Side-chain changes in a minibinder designed against a HIT domain-containing protein

The target was a HIT domain-containing protein with the sequence: MASNGEPQQDCLFCKIVAGEVPATLVRETDTTVAFRDINPQAPTHVLVIPKAHYPDAASLAAAAPEVAADVLREAGEVAALEKITPADGEGPGVGYRVVFNTGAGAGQTVFHAHAHVLGGRGLEWPPG

The starting design was a 74-residue minibinder: NSEREDDELFFRAMMAFFSGTMSLAEAERRLAALRGSKSPRVRVFLEKWERASSPKSMEKAFLEFVDAVKAAYQ

Predicted starting complex, target first:
């Protein structure tokens, strides 16, 4: 079934958007929600998601490119709020990564597009 | 632990698992620690987890758990 962005009844992230599953919200816009990862892997670990339901970042970008851009813009706004942008200093505590996991093989467990915003410490290779 | 404490532990572990930051092995360890929970909701979900055949069925079961917790504490 082709996605049309409508909320899905059995999607955890759609339920977070609707306020039906509790989450610690960081920012909200007309098209996006940002909330803290409950098991953070860095001093800043925030998930930025579209309110519209698309299964992954590529599907989102193909179907709703302006919303995909909003997700990236809001990742930057989260970084600014958290004071982890390049303008906030130098060294390992500033700079951030925006990560979209796509597919179970990359660790995706909920098939609603979401960006991980990670920062507040040095970030290394390999990823993961 | 009380029912409420076990509900909270279960909720937090499952949110961590579904965000992709907790491995399946870690999730199963946490679930094993909740066997015999006083929470009937946790016990029902553990049964569903053991029977789950896909990530989607696990996600669906978790949402049912959340609904049951909300009904229990309204």
């Amino acid at each position: 079934m082709a996605s049309n962005g409508e909320p899905q009844q059995d999607c955890l992230f759609c339920k977070i958007v609707a306020g039906e599953v509790p989450a610690t919200l960081v920012r909200e816009t007309d098209t996006t929600v940002a909330f803290r990862d409950i098991n953070p892997q860095a001093p800043t670990h925030v998930l930025v998601i579209p309110k519209a339901h698309y299964p992954d970042a590529a599907s989102l970008a193909a179907a709703a490119p302006e919303v995909a851009a909003d997700v990236l813009r809001e990742a930057g706004e989260v970084a600014a709020l958290e004071k982890i942008t390049p303008a906030d200093g130098e060294g390992p505590g500033v700079g951030y990564r925006v990560v979209f996991n796509t597919g179970a093989g990359a660790g995706q467990t909920v098939f609603h597009a979401h960006a991980h915003v990670l920062g507040g410490r040095g970030l290394e290779w390999p990823p993961g | 632990n009380s029912e409420r404490e076990d509900d909270e532990l279960f909720f937090r572990a499952m949110m961590a698992f579904f965000s992709g930051t907790m491995s399946l092995a870690e999730a199963e360890r946490r679930l094993a620690a909740l066997r015999g929970s006083k929470s009937p909701r946790v016990r029902v979900f553990l049964e569903k987890w053991e029977r789950a055949s896909s990530p989607k069925s696990m996600e669906k079961a978790f949402l049912e758990f959340v609904d049951a917790v909300k009904a229990a504490y309204q």

All structures and effects on binding were predicted by computer, and none was measured.

The first mutant, Met15Ile, scored far below the starting design. Met15, in binder helix 1, had rested against target Leu12 and Ile38, and without it the binder could not be placed reliably. The shorter, branched isoleucine may have been unable to span these hydrophobic residues.

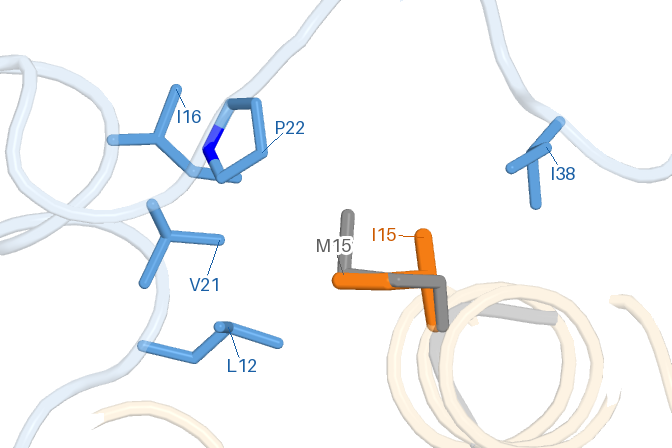
Met15Ile near target Leu12 and Ile38, with the old side chain in gray, the new one in orange and target residues in blue. These views use one predicted model apiece and draw its polar contacts as dashes; the text counts only contacts that most of the models share.

Glu59His was predicted to impair binding severely. In binder helix 4, Glu59 had contacted target Cys11, Leu12 and Val110 and hydrogen-bonded to the Leu12 backbone. The mutant's position on the target was uncertain, suggesting that histidine could not replace a carboxylate suited to accepting a backbone hydrogen bond.

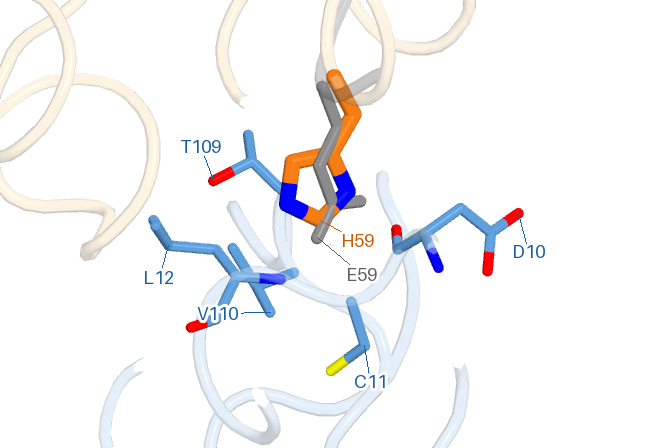
Glu59His beside target Cys11, Leu12 and Val110.

Lys70Pro scored below the working design, which was still the starting sequence. The lysine's hydrogen bond to the backbone of target Glu20 disappeared, and proline, which cannot donate one, made no lasting contact. Proline may also have distorted helix 4.

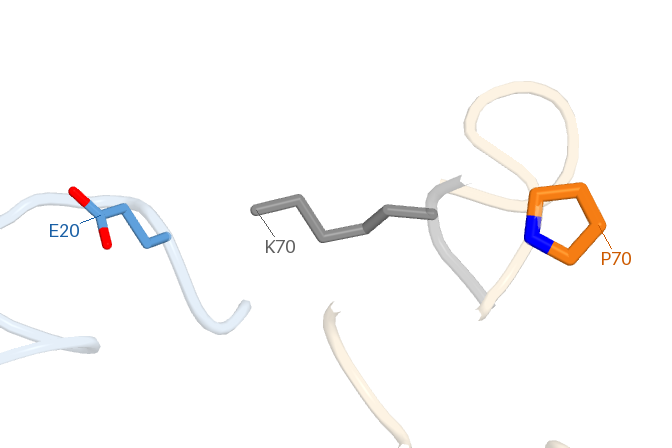
Lys70Pro and target Glu20.

A mutant combining Ala16Gly, Phe18Leu and Ser19Thr scored about level with the working design and was not kept. Gly16 only grazed target Asn39, where alanine had packed, and Leu18 retained target Leu12 but lost Val110. Thr19 preserved the hydrogen bond to target Asp37 and, with its extra methyl group, reached Phe13 and Leu47. Nearby, binder Thr21 lost a hydrogen bond to target Asn39 while gaining contact with Asp37 and His45. These gains and losses may have cancelled.

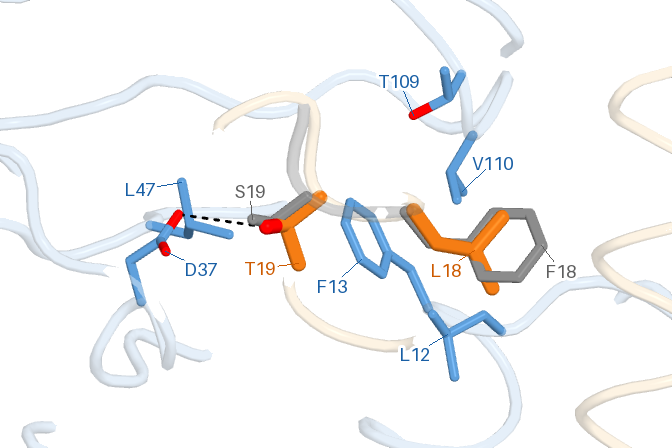
Ser19Thr and Phe18Leu among target Leu12, Phe13, Asp37, Leu47 and Val110.

The Met22His mutant was predicted to bind more weakly. Both side chains at this binder loop position only brushed target Asn39, so the contacts did not explain the decline.

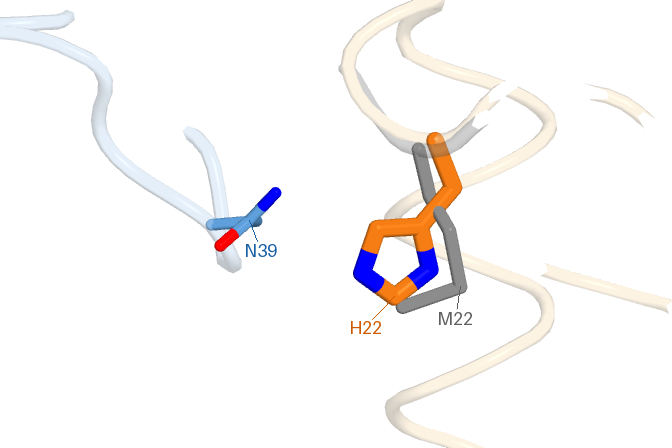
Met22His next to target Asn39.

Together, Phe17Leu, Phe18Gln and Leu63Arg scored far below the working design, and no dependable arrangement of the complex emerged. Both phenylalanines had made backbone hydrogen bonds to target Thr109, while Phe18 and Leu63 had lain against target Leu12. Polar replacements probably suited that leucine poorly, and arginine may have been repelled by target Lys15, although no single edit could be blamed.

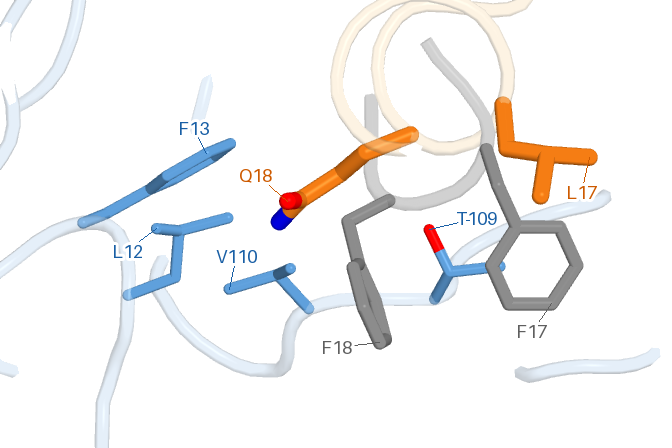
Phe18Gln and Phe17Leu, overlaid on the earlier design's pose, near target Leu12, Thr109 and Val110.

Phe11Met was predicted to impair binding greatly. The ring in binder helix 1 had covered target Val21 and Pro22, whereas methionine found no stable contact. Binder Met15 picked up Val21, evidently without compensating. This hydrophobic patch seemed to prefer a broad, rigid ring to a flexible chain.

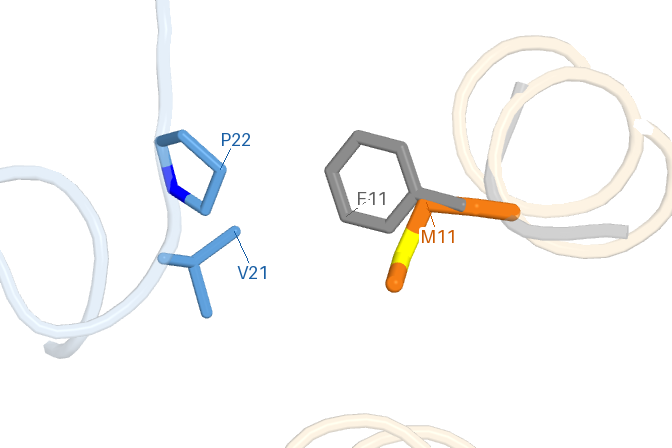
Phe11Met opposite target Val21 and Pro22.

Arg12Tyr was predicted to improve binding, and this mutant became the working design. Arginine in helix 1 had contacted only target Ile38. Tyrosine kept that contact and also packed against and hydrogen-bonded to Asn39, while binder Phe18 gained packing with target Thr109. A ring bearing a hydroxyl plausibly suited a spot where hydrophobic and polar residues lie side by side.

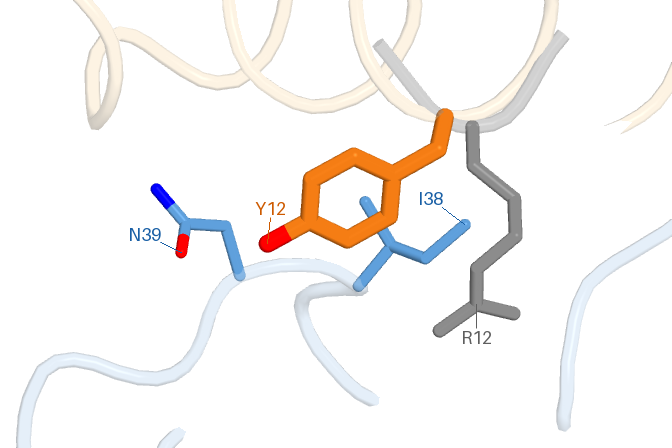
Arg12Tyr with target Ile38 and Asn39.

The mutant carrying Phe18Ser, Lys56Met and Glu59Tyr scored far below the new working design. Ser18 kept the backbone hydrogen bond to target Thr109 but lost the packing against Leu12, Thr109 and Val110. Met56 still touched target Asp10, without lysine's salt bridge or hydrogen bond. Tyr59 left target Cys11 and Leu12 for Val110 and the Thr109 backbone. Any of these losses could have contributed.

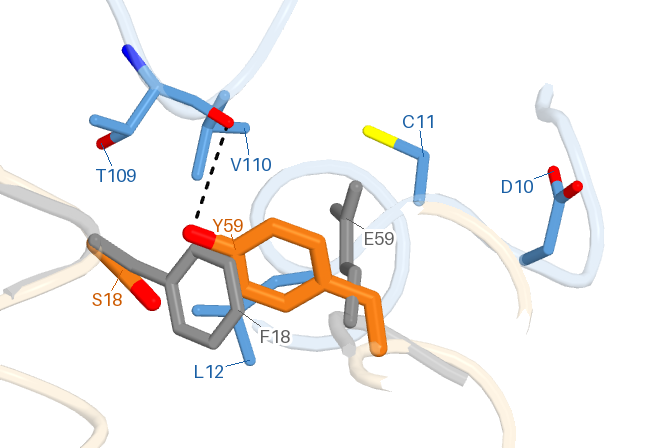
Phe18Ser and Glu59Tyr near target Cys11, Leu12, Thr109 and Val110.

With Glu59Lys, the binder was predicted to bind much more weakly and had no well-defined placement. Lysine cannot accept the hydrogen bond that glutamate had made with the backbone of target Leu12. As with histidine, the result suggested a specific need for glutamate's shape and carboxylate.

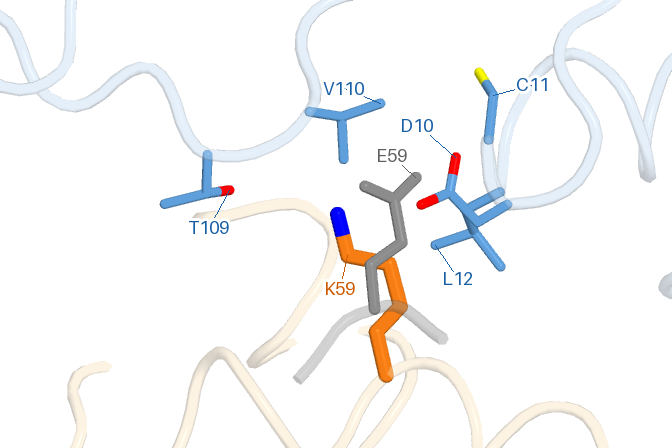
Glu59Lys beside target Asp10, Cys11 and Leu12.

Gly20Met scored below the working design. The loop glycine had only skimmed target Gly107 and Thr109, whereas methionine packed against Asn101 and Gly107, and binder Thr21 gained a hydrogen bond to target Asp37. However, binder Phe17 lost its backbone hydrogen bond to target Thr109. The added contacts may have come at the cost of a loop shape that glycine allowed.

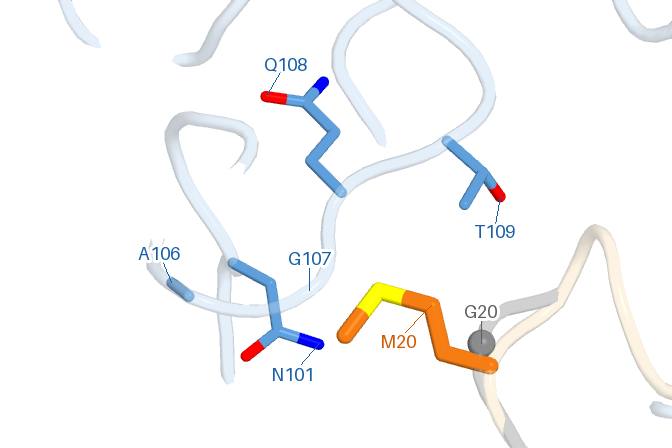
Gly20Met near target Asn101, Gly107 and Thr109.

Combining Thr21Ser, Glu59Tyr and Val66Glu was predicted to impair binding severely, leaving the binder's position unresolved. Thr21 had hydrogen-bonded to target Asn39, and Val66 had sat at the fringe of target Glu20, Val21 and Pro22. Removing Glu59 was a plausible cause given the earlier mutants, but a new negative charge near Glu20 could also have mattered.

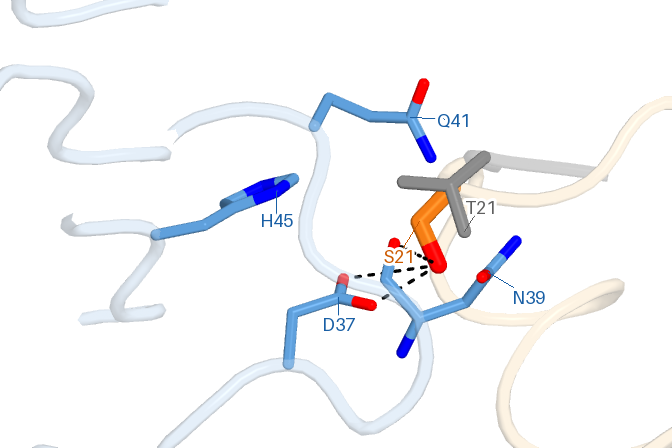
Thr21Ser among target Asp37, Asn39, Gln41 and His45.

Ala16Ser left predicted binding essentially unchanged and was not carried forward. Serine rested against target Asn39 as alanine had, and its hydroxyl added no hydrogen bond to the target.

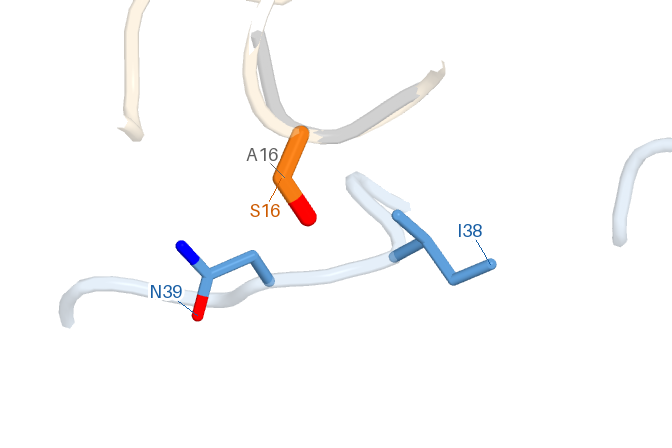
Ala16Ser next to target Ile38 and Asn39.

The mutant with Phe18Leu, Ser19Leu and Thr21Ser was predicted to bind more tightly, and all three edits joined Tyr12 in the working design. Leu18 held on to target Leu12 and Val110 and kept the backbone hydrogen bond to Thr109. Leu19 gave up serine's hydrogen bond to target Asp37 and instead packed against Phe13, Phe35 and Asp37. Ser21 now hydrogen-bonded to Asp37, as well as to Asn39 and Gln41, and binder Pro55 and Glu59 gained contact with target Thr109 and Val110, respectively. Leu19 may have filled an aromatic recess while Ser21 took over its polar role, though the edits were not tested separately.

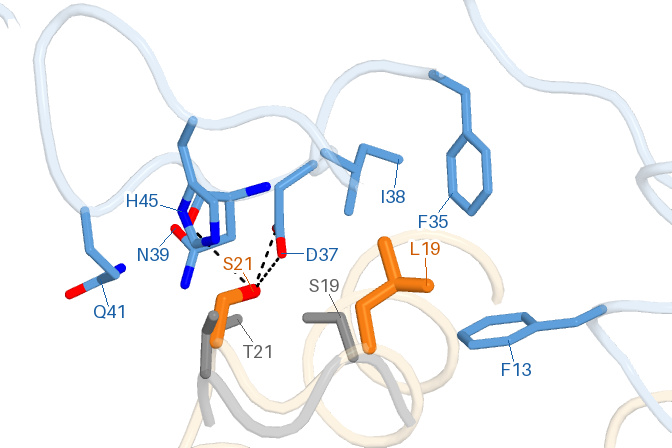
Ser19Leu and Thr21Ser with target Phe13, Phe35, Asp37, Asn39 and Gln41.

Tyr12Arg, Leu18Phe and Leu19Asn together scored below this working design. Arg12 kept target Ile38 but lost Asn39, and Phe18 made much the same contacts as leucine, with added packing on Thr109. Asn19 touched target Asp37 and Leu47 but neither Phe13 nor Phe35. A new salt bridge between binder Lys60 and target Asp10 apparently did not offset these losses. The decline was consistent with the earlier advantage of tyrosine, and a polar residue at position 19 may have added to it.

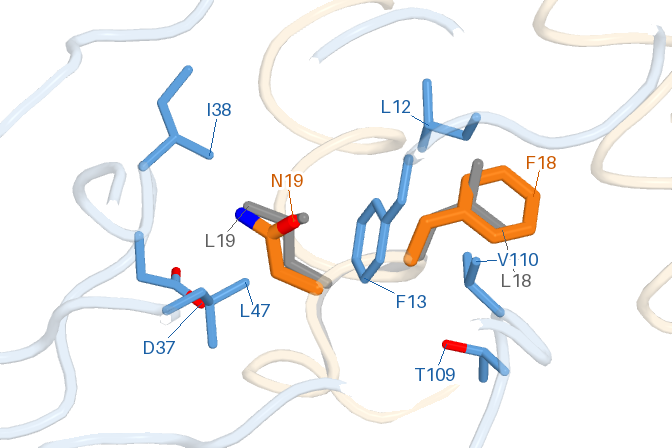
Leu19Asn and Leu18Phe near target Leu12, Phe13, Asp37, Leu47 and Val110.

The combination of Tyr12Glu, Ser53Arg and Pro55Asn was predicted to impair binding greatly. Glu12 scarcely reached target Ile38 and lost Asn39, Asn55 lacked proline's contact with target Thr109, and position 53 made no consistent contact before or after. Binder Lys56 also lost its salt bridge to target Asp10. Removing the tyrosine probably contributed, as might a disturbance at the start of helix 4.

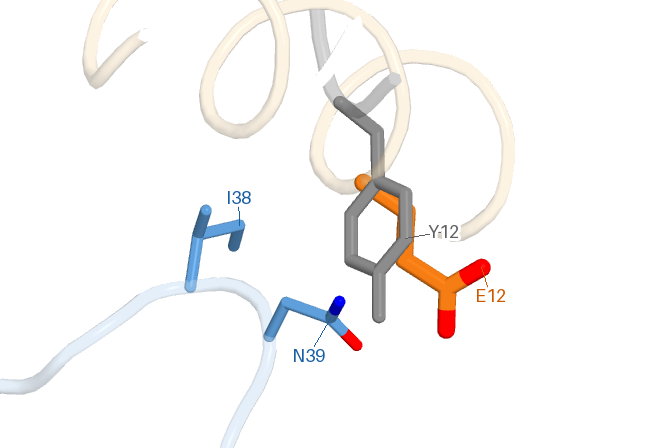
Tyr12Glu opposite target Ile38 and Asn39.

The best design overall carried Arg12Tyr, Phe18Leu, Ser19Leu and Thr21Ser. It scored far above the starting design, with a confidently predicted interface, and had the sequence: NSEREDDELFFYAMMAFLLGSMSLAEAERRLAALRGSKSPRVRVFLEKWERASSPKSMEKAFLEFVDAVKAAYQ

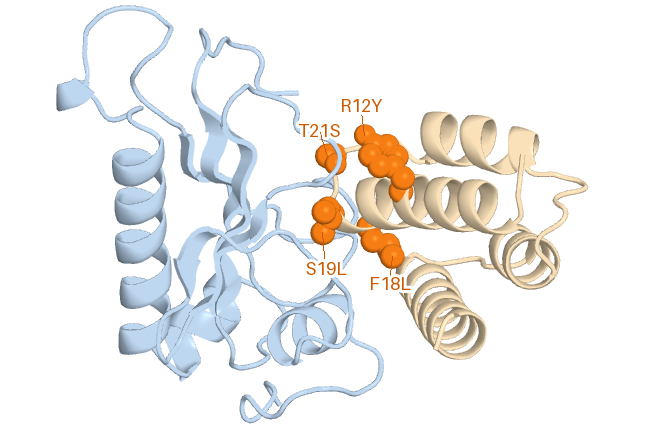
The final complex, with the target in pale blue, the binder in pale orange and side chains that differ from the start as orange spheres.

The predictions favored a largely hydrophobic face on binder helix 1: phenylalanine at position 11 over target Val21 and Pro22, methionine at 15 between Leu12 and Ile38, and tyrosine at 12 against Ile38 and Asn39. Position 18 accommodated leucine or phenylalanine against target Leu12, and position 16 alanine or serine. As part of one combined change, leucine at 19 was favored beside target Phe13 and Phe35, with serine at 21 hydrogen-bonding to Asp37, Asn39 and Gln41.

On helix 4, they favored glutamate at 59 for the backbone of target Leu12 and lysine at 70 for that of Glu20. Binder Lys56, paired with target Asp10, and Leu63, against target Leu12, also appeared worth keeping, though they were changed only in combination. The predictions disfavored replacing Phe11, Met15 or Glu59, even with another hydrophobic residue at the first two, as well as proline at 70, methionine at 20, histidine at 22 and combinations that put polar side chains in place of the hydrophobic ones around target Leu12.